Interviewer: The target is a MucBP domain-containing protein from Lactobacillaceae, possibly just one domain of it: MEKGSVDVIYVDEHGNVLPGGDLTVVKDNVPVGESYSTTQKDFAGYTFVRMGTGSADVSGKVTPGTQHVIYVYSKNLDPVPEIKRGTVTVVYVDE

The starting binder is a nanobody: QVQLQESGGGLVQAGGSLRLSCAASGSTFSIIDTDWDRQAPGKQRELVATINILGRTHYADSVKGRFTISRDNAKNTVYLQMNSLKPEDTAVYYCNAFALIGLGGFDRYWGQGTQVTVSS

Modelled complex:
């Protein structure tokens, strides 16, 4: 019987795992074709922006091997008055 | 980039043992899992064993009880201990890892493969 697994992880845009977003097992070596689903989580100070490149669907059917569901978040930047006052204080683009 | 180098393949008699190694190098902060796959001539590639970042392991039914995957984090190396080898285990064995590529994305990296030949 062919088996598969599904896990989920929650990361920022740099690939850093968010606090409380550590890898979590969703389906552990179950028959291929079993349904799975994952949940988007809320992280204070972050906004969900996309699924990660290489991510499995947020829900679907288990396939052979391991599917990784990867939620990607961006750190919130509040629009603050100093941005308007200090173009110099407006962020340098960094990698 | 992650680079994976397999070693430990060779010719062995049925009933014998081999240990394959998969050494990872480069920027490898976030390897989510590492797999061993194999492909025999004229056959589809199949998953043999996997180990994830939590140390959880899974095996194909055809190798359960005979093969053990393990990891040495200090050496960034994953091993496949293959015992009680059978002629049907003959294949090219590929190490592969699902790892960070940046900007919140992950991809799968593959080694070049190492030949295992089990004679009867």
């Amino acid at each position: 019987m062919e088996k598969g697994s599904v896990d989920v992880i929650y990361v920022d845009e740099h690939g850093n795992v968010l606090p409380g977003g550590d890898l979590t097992v969703v389906k552990d070596n179950v028959p291929v074709g079993e349904s799975y689903s994952t949940t988007q989580k809320d992280f204070a100070g972050y906004t969900f922006v996309r699924m990660g490149t290489g991510s499995a669907d947020v829900s679907g059917k288990v396939t052979p091997g391991t599917q990784h569901v990867i939620y990607v978040y961006s750190k919130n930047l509040d629009p603050v008055p100093e941005i308007k006052r200090g173009t110099v204080t407006v962020v340098y683009v960094d990698e | 980039q992650v680079q994976l180098q397999e070693s430990g393949g060779g010719l062995v008699q049925a009933g014998g043992s081999l240990r394959l190694s998969c050494a990872a190098s480069g920027s490898t902060f976030s390897i989510i899992d590492t797999d061993w796959d194999r492909q025999a001539p004229g056959k589809q590639r199949e998953l043999v064993a996997t180990i994830n970042i939590l140390g959880r392991t899974h095996y194909a039914d055809s190798v359960k009880g005979r093969f053990t995957i393990s990891r040495d984090n200090a050496k960034n190396t994953v091993y496949l201990q293959m015992n009680s080898l059978k002629p049907e285990d003959t294949a090219v064995y590929y190490c592969n890892a699902f790892a960070l590529i940046g900007l919140g994305g992950f991809d799968r990296y593959w080694g070049q493969g190492t030949q295992v030949t089990v004679s009867s």

How does it sit?

Designer: All three binding loops take part. CDR1 meets the target's His68, CDR2 lies over its Leu23, Val25 and Asp28, and CDR3 packs on its Ile70 while hydrogen bonding to its backbone at Glu13 and Thr53. Numbering is sequential along each chain, with no antibody scheme. Every structure and effect here is computed, and nothing is measured in a lab.

Interviewer: The first step is p.Phe106Leu. This CDR3 phenylalanine packs on the target's Ile70 and shares a backbone hydrogen bond with Thr53. What happens?

Designer: The substitution is predicted to weaken binding. No reliable pose emerges, so I can only infer that leucine covers Ile70 less well than a ring. We keep phenylalanine.

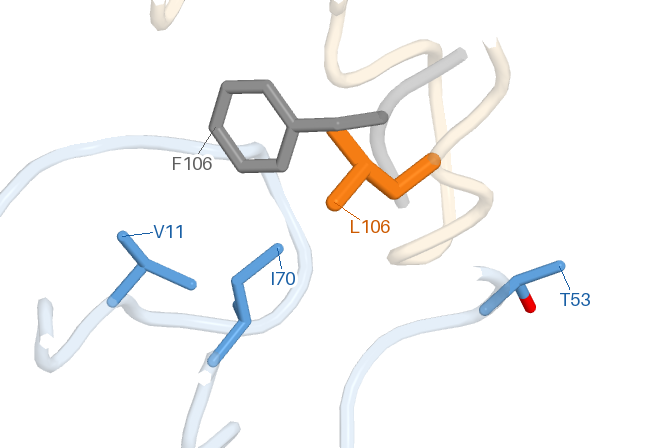
The p.Phe106Leu site, with the old side chain gray, the new one orange, and target residues Val11, Thr53 and Ile70 blue. In every panel, a dashed line is a polar contact in that particular model; the description keeps to bonds found in a majority of the models.

Interviewer: What about p.Ile32Val in CDR1, where isoleucine rests against the target's His68?

Designer: It is predicted to be harmless, without helping. Valine still reaches His68, although the binder's Phe98 loses touch with the target's Gly54. The missing methyl group apparently contributes little, and isoleucine stays.

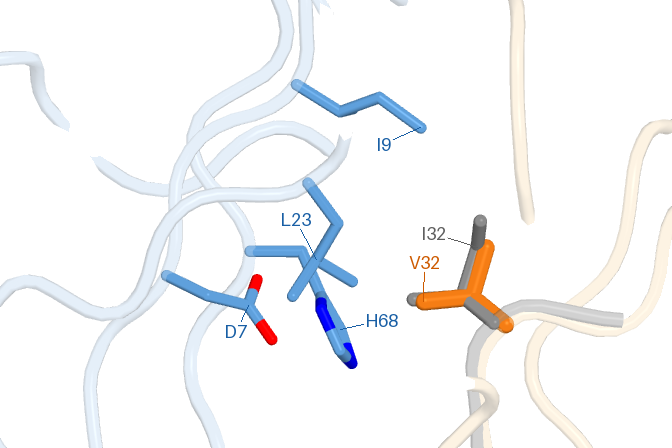
A close-up of p.Ile32Val with the target's Asp7, Ile9, Leu23 and His68.

Interviewer: Phe98, in CDR3, lies on the target's Gly54, His68 and Ile70. How does p.Phe98Glu fare?

Designer: It is a poorer predicted binder, with no dependable placement on the target. A charged carboxylate probably suits this largely nonpolar patch badly.

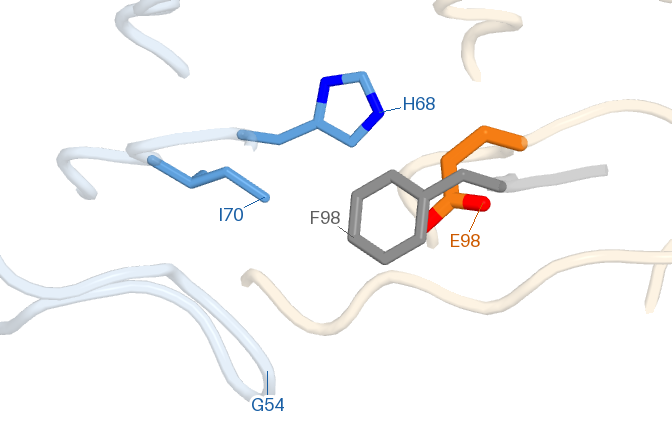
The p.Phe98Glu substitution beside target residues Gly54, His68 and Ile70.

Interviewer: And p.Phe98Leu, against those same three residues?

Designer: That is computed to be unfavorable, and the pose is again uncertain. Hydrophobicity alone seems insufficient, so the ring's size and flat shape may matter. Phe98 remains.

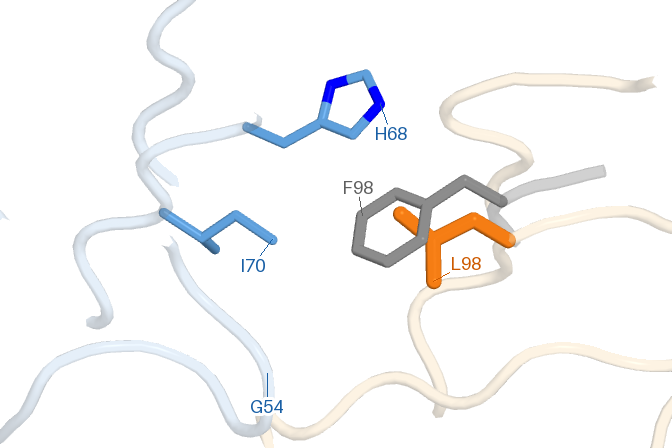
The p.Phe98Leu substitution beside target residues Gly54, His68 and Ile70.

Interviewer: In CDR2, Asn52 only grazes the target's Asp7 and Leu23. What does p.Asn52Tyr do?

Designer: The variant is predicted to bind worse. With no trustworthy pose, crowding by the bulky ring is just a guess. Asparagine stays.

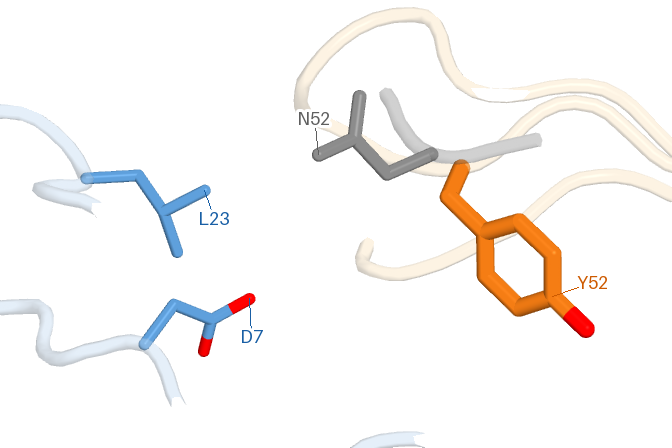
Target residues Asp7 and Leu23 near p.Asn52Tyr.

Interviewer: Back at Ile32, which contacts the target's His68, what comes of p.Ile32Leu?

Designer: It is predicted to strengthen binding greatly, and it gives us a new working design. Leucine keeps His68 and adds the target's Ile9. Isoleucine and valine branch right next to the backbone, whereas leucine branches one carbon farther out, which probably puts its bulk within reach of Ile9.

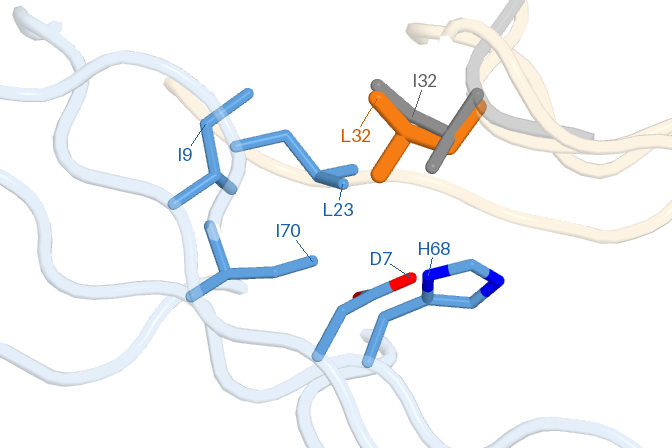
A view of p.Ile32Leu among the target's Ile9, Leu23, His68 and Ile70.

Interviewer: Next is p.Leu103Thr in CDR3. Leu103 uses its backbone to hydrogen bond with the target's Glu13 and Arg50.

Designer: This is predicted to be very harmful. Threonine makes only glancing contact with either partner. Although the lost bonds belong to the backbone, a side chain that branches early can change the shape that backbone prefers, which may be the cause. We retain leucine.

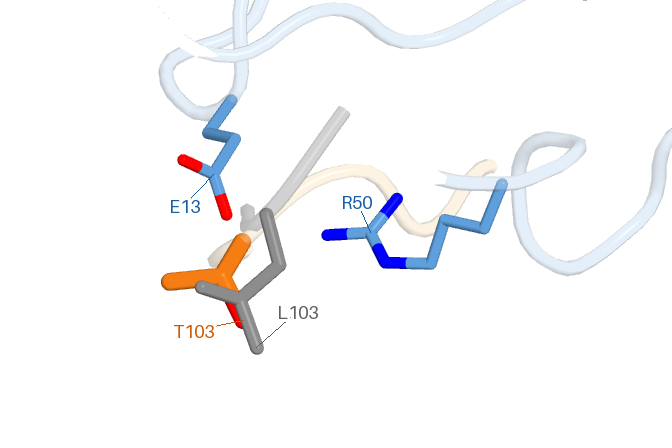
The p.Leu103Thr site with target residues Glu13 and Arg50.

Interviewer: Its neighbor Gly104 also bonds to the target's Glu13, backbone to backbone. What about p.Gly104Asp?

Designer: The result is a much poorer predicted binder. Aspartate merely brushes the target's Thr53, the Glu13 bond disappears, and the binder's Leu103 loses both of its bonds too. The loop may need glycine's small size or flexibility, so glycine stays.

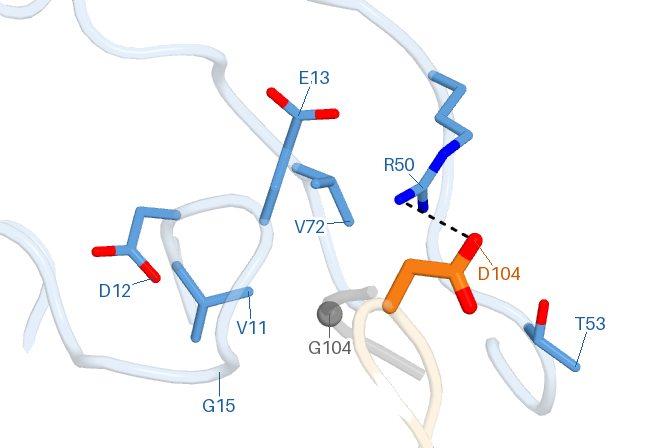
A close-up of p.Gly104Asp with the target's Asp12, Glu13, Arg50 and Thr53.

Interviewer: In CDR2, Leu54 sits against the target's Leu23. How does p.Leu54Ile compare?

Designer: It is predicted to be helpful and joins the working design. Isoleucine still sits on Leu23, while the contact with the target's Ile70 passes from the binder's Phe98 to Leu32. The binder may settle a little differently, but the contacts don't clearly explain the gain.

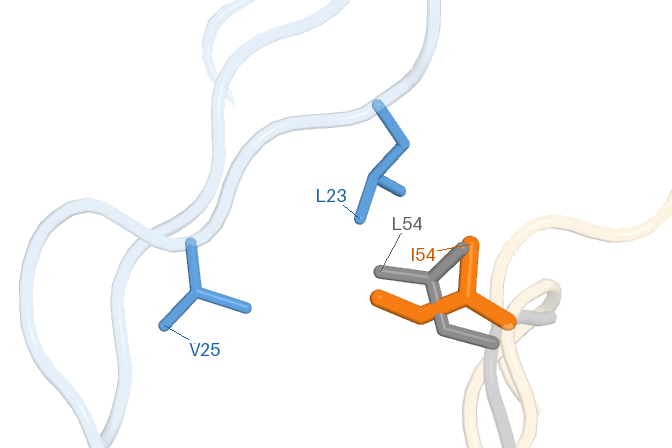
The p.Leu54Ile substitution near target residues Leu23 and Val25.

Interviewer: The binder's Ile53 also leans on the target's Leu23. What follows from p.Ile53Arg?

Designer: That design is predicted to bind better, so we carry arginine forward. It keeps the Leu23 contact and adds a salt bridge to the target's Asp22. Its long hydrocarbon stem probably replaces isoleucine's packing while the charged tip reaches the acid.

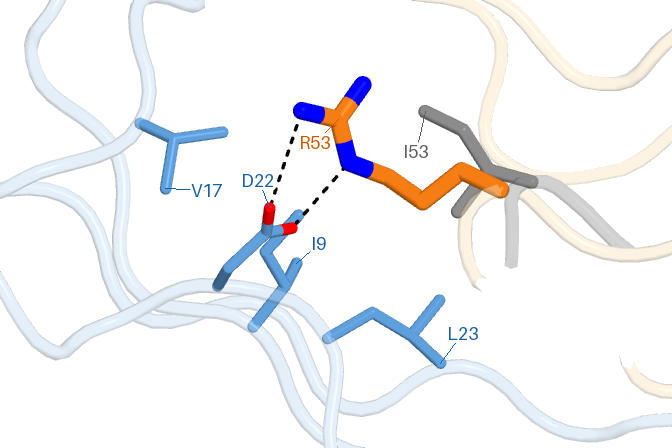
A view of p.Ile53Arg with the target's Ile9, Val17, Asp22 and Leu23.

Interviewer: Now p.Phe98Leu returns, in the current working design, where the ring touches the target's Gly54 and His68.

Designer: Here it is computed to be strongly unfavorable. Leucine holds only His68, and the interface rearranges. In CDR3, Leu100 picks up the target's Ile70, Phe106 picks up its Gly54, and Gly104 trades its Glu13 bond for one to Thr53. In CDR1, Leu32 loses Ile70 and Asp33 stops packing on His68. The ring seems to help position both loops, and we keep it.

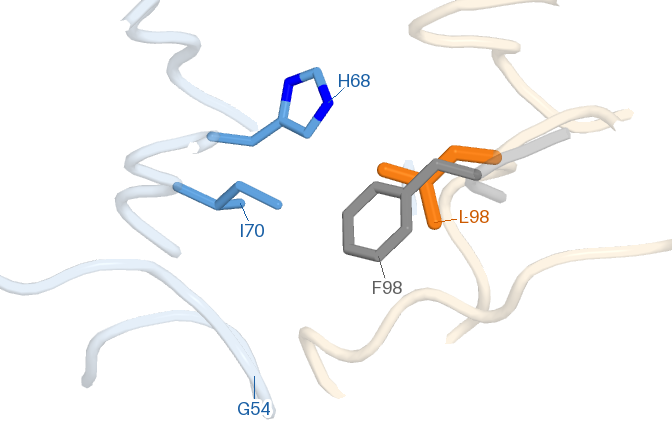
Target residues Gly54, His68 and Ile70 around p.Phe98Leu.

Interviewer: What about p.Gly104Ile, at the glycine bonded to the target's Glu13 backbone?

Designer: Predicted binding weakens sharply. Isoleucine scarcely meets the target's Thr53, and the backbone bonds from binder positions 103 and 104 vanish. A nonpolar residue does what aspartate did, so charge alone is unlikely to be the problem. Glycine remains.

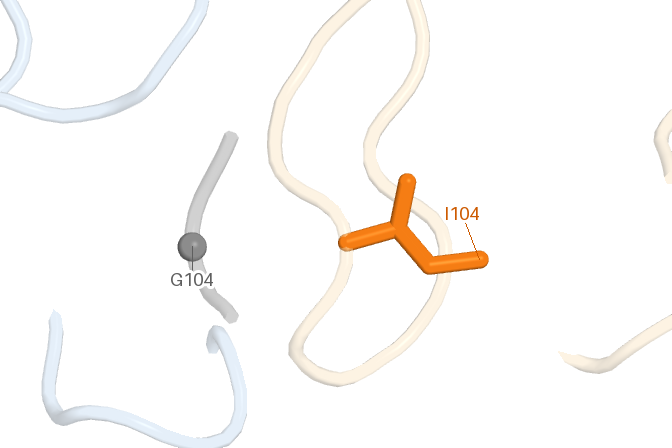
The p.Gly104Ile site, with the old binder laid onto the new pose and no target residue close enough to draw.

Interviewer: Arg56, in CDR2, packs against the target's Asp28 and forms a salt bridge with it. And p.Arg56Lys?

Designer: It is computed to be about neutral. Lysine preserves the salt bridge without the packing, suggesting that positive charge is what counts. With no clear gain, arginine stays.

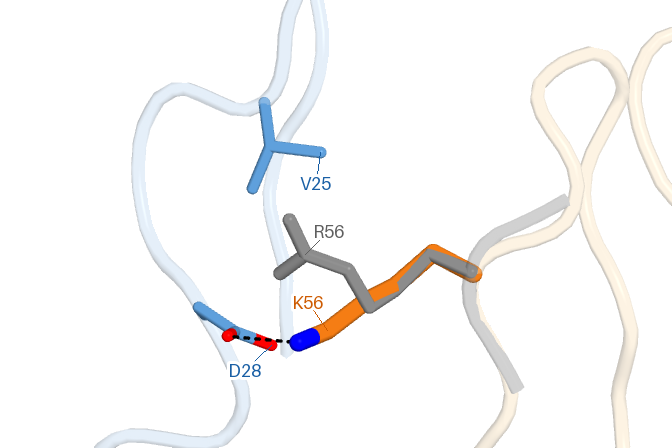
The p.Arg56Lys substitution with target residues Val25 and Asp28.

Interviewer: In CDR3, Gly105 lightly touches the target's Gly52 and Thr53. What does p.Gly105His bring?

Designer: It is predicted to be harmful. Yet histidine packs on Thr53 and hydrogen bonds to it, and the binder's Gly104 gains a backbone bond there too. These contacts don't account for the loss, though the side chain might strain the loop. We keep glycine.

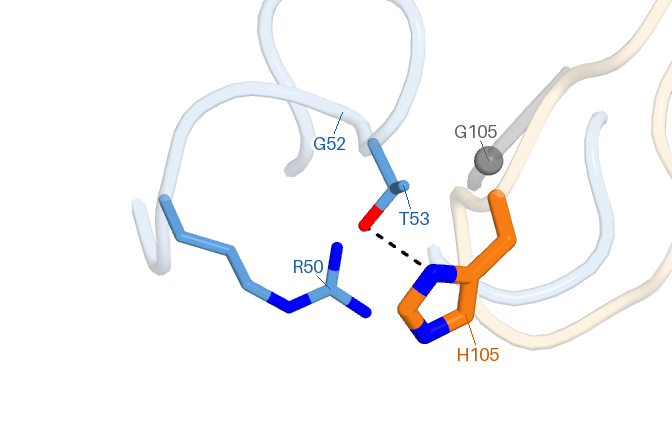
A close-up of p.Gly105His with the target's Arg50, Gly52 and Thr53.

Interviewer: Then p.Gly104Arg, again replacing the backbone partner of the target's Glu13?

Designer: This variant is predicted to bind far worse. Arginine finds no lasting contact, and the binder's Leu103 loses its Glu13 bond as well. Acidic, nonpolar and basic replacements all disrupt this spot, which points to a need for glycine itself.

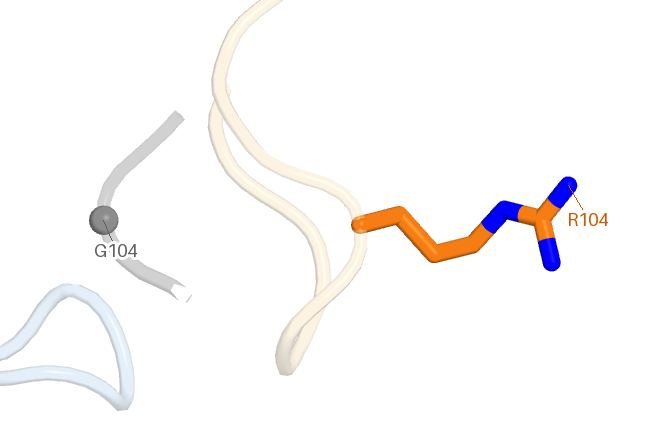
The old binder laid onto the new pose for p.Gly104Arg, with no target residue near enough to show.

Interviewer: Over in CDR1, Ser30 just skims the target's Gly15. How does p.Ser30Asn do?

Designer: It is a better predicted binder and becomes the working design. Asparagine hydrogen bonds to the Gly15 backbone, probably because it extends farther than serine.

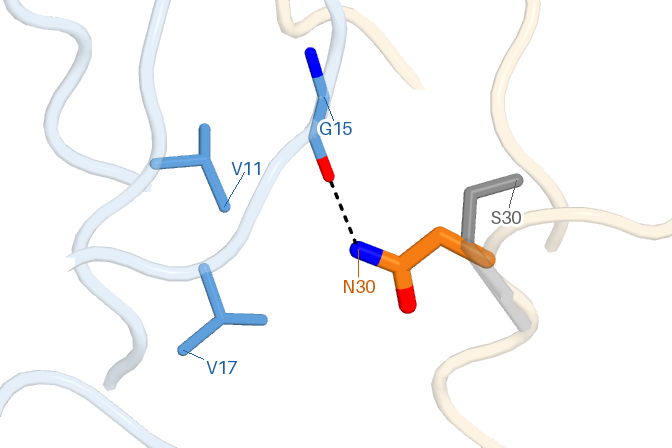
The p.Ser30Asn site with target residues Val11, Gly15 and Val17.

Interviewer: And p.Asn30Leu, replacing that partner of the target's Gly15?

Designer: Predicted binding is essentially unchanged. Leucine swaps the hydrogen bond for packing on the target's Gly15 and Val17, while the binder's Phe29 loses contact with Asn16. Reaching this target loop seems to matter more than the type of contact. Asparagine stays.

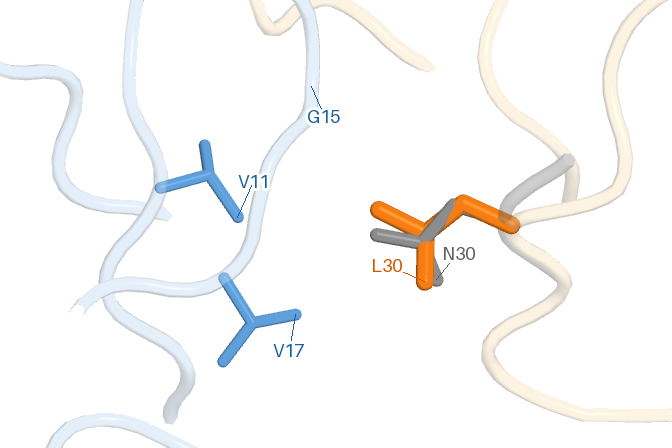
The p.Asn30Leu site with target residues Val11, Gly15 and Val17.

Interviewer: What about p.Gly105Lys, at the glycine lying loosely by the target's Gly52 and Thr53?

Designer: It is predicted to weaken binding severely. Lysine packs on Thr53 and the binder's Gly104 bonds to that residue's backbone, but Leu103 loses its bond to the target's Glu13. As with histidine, added contact at Thr53 may come at the expense of loop shape. Glycine remains.

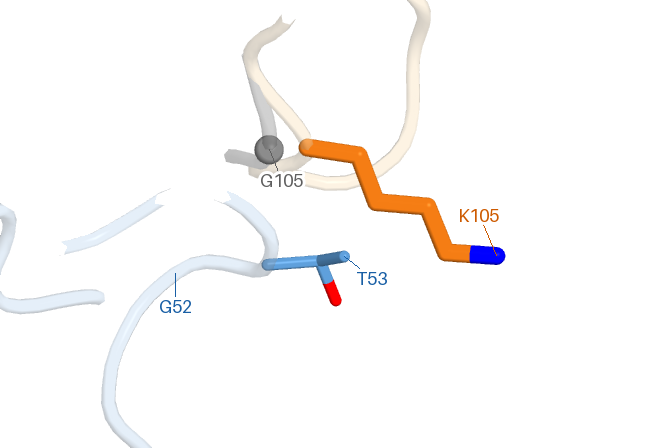
A view of p.Gly105Lys beside the target's Gly52 and Thr53.

Interviewer: The binder's Arg53 pairs with the target's Asp22 and lies on Leu23. What is the effect of p.Arg53Phe?

Designer: It is computed to be highly unfavorable. Phenylalanine packs on the target's Val17 and Leu23 but cannot form the salt bridge. Together with the isoleucine comparison, this suggests that the charge pair is worth more than extra nonpolar contact. We keep arginine.

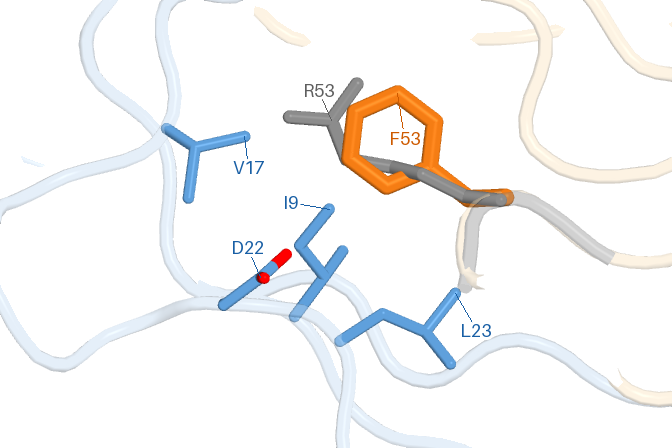
Target residues Val17, Asp22 and Leu23 around p.Arg53Phe.

Interviewer: Which design comes out best overall?

Designer: The one combining p.Ser30Asn, p.Ile32Leu, p.Ile53Arg and p.Leu54Ile. It has a confidently modelled interface and is predicted to bind far better than the starting nanobody.

Its sequence is: QVQLQESGGGLVQAGGSLRLSCAASGSTFNILDTDWDRQAPGKQRELVATINRIGRTHYADSVKGRFTISRDNAKNTVYLQMNSLKPEDTAVYYCNAFALIGLGGFDRYWGQGTQVTVSS

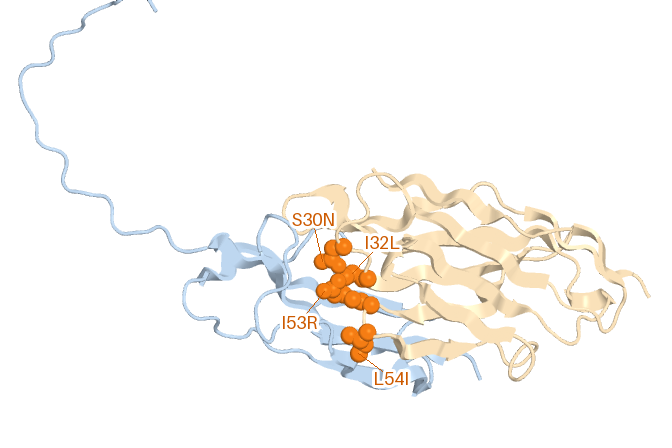
The whole final complex, with the target pale blue, the binder pale orange, and side chains that differ from the start as orange spheres.

Interviewer: So what does this target want from a binder?

Designer: The predictions favor close packing on the target's strand residues Ile9, His68 and Ile70. That means leucine at binder position 32 and phenylalanine at 98 and 106, with Asp33 hydrogen bonding to His68. Position 30 benefits from a side chain that reaches the target's Gly15, either asparagine or leucine.

In CDR2, they favor arginine at 53 for the target's Asp22, isoleucine at 54 for its Leu23, and arginine or lysine at 56 for its Asp28, which the binder's His58 also contacts. In CDR3, they favor Leu103, Gly104 and Gly105, which appear to let the backbone meet the target's Glu13 and Arg50.

They argue against replacing those glycines, giving up the aromatic rings, putting tyrosine at 52 or threonine at 103, and trading the Asp22 salt bridge for hydrophobic bulk.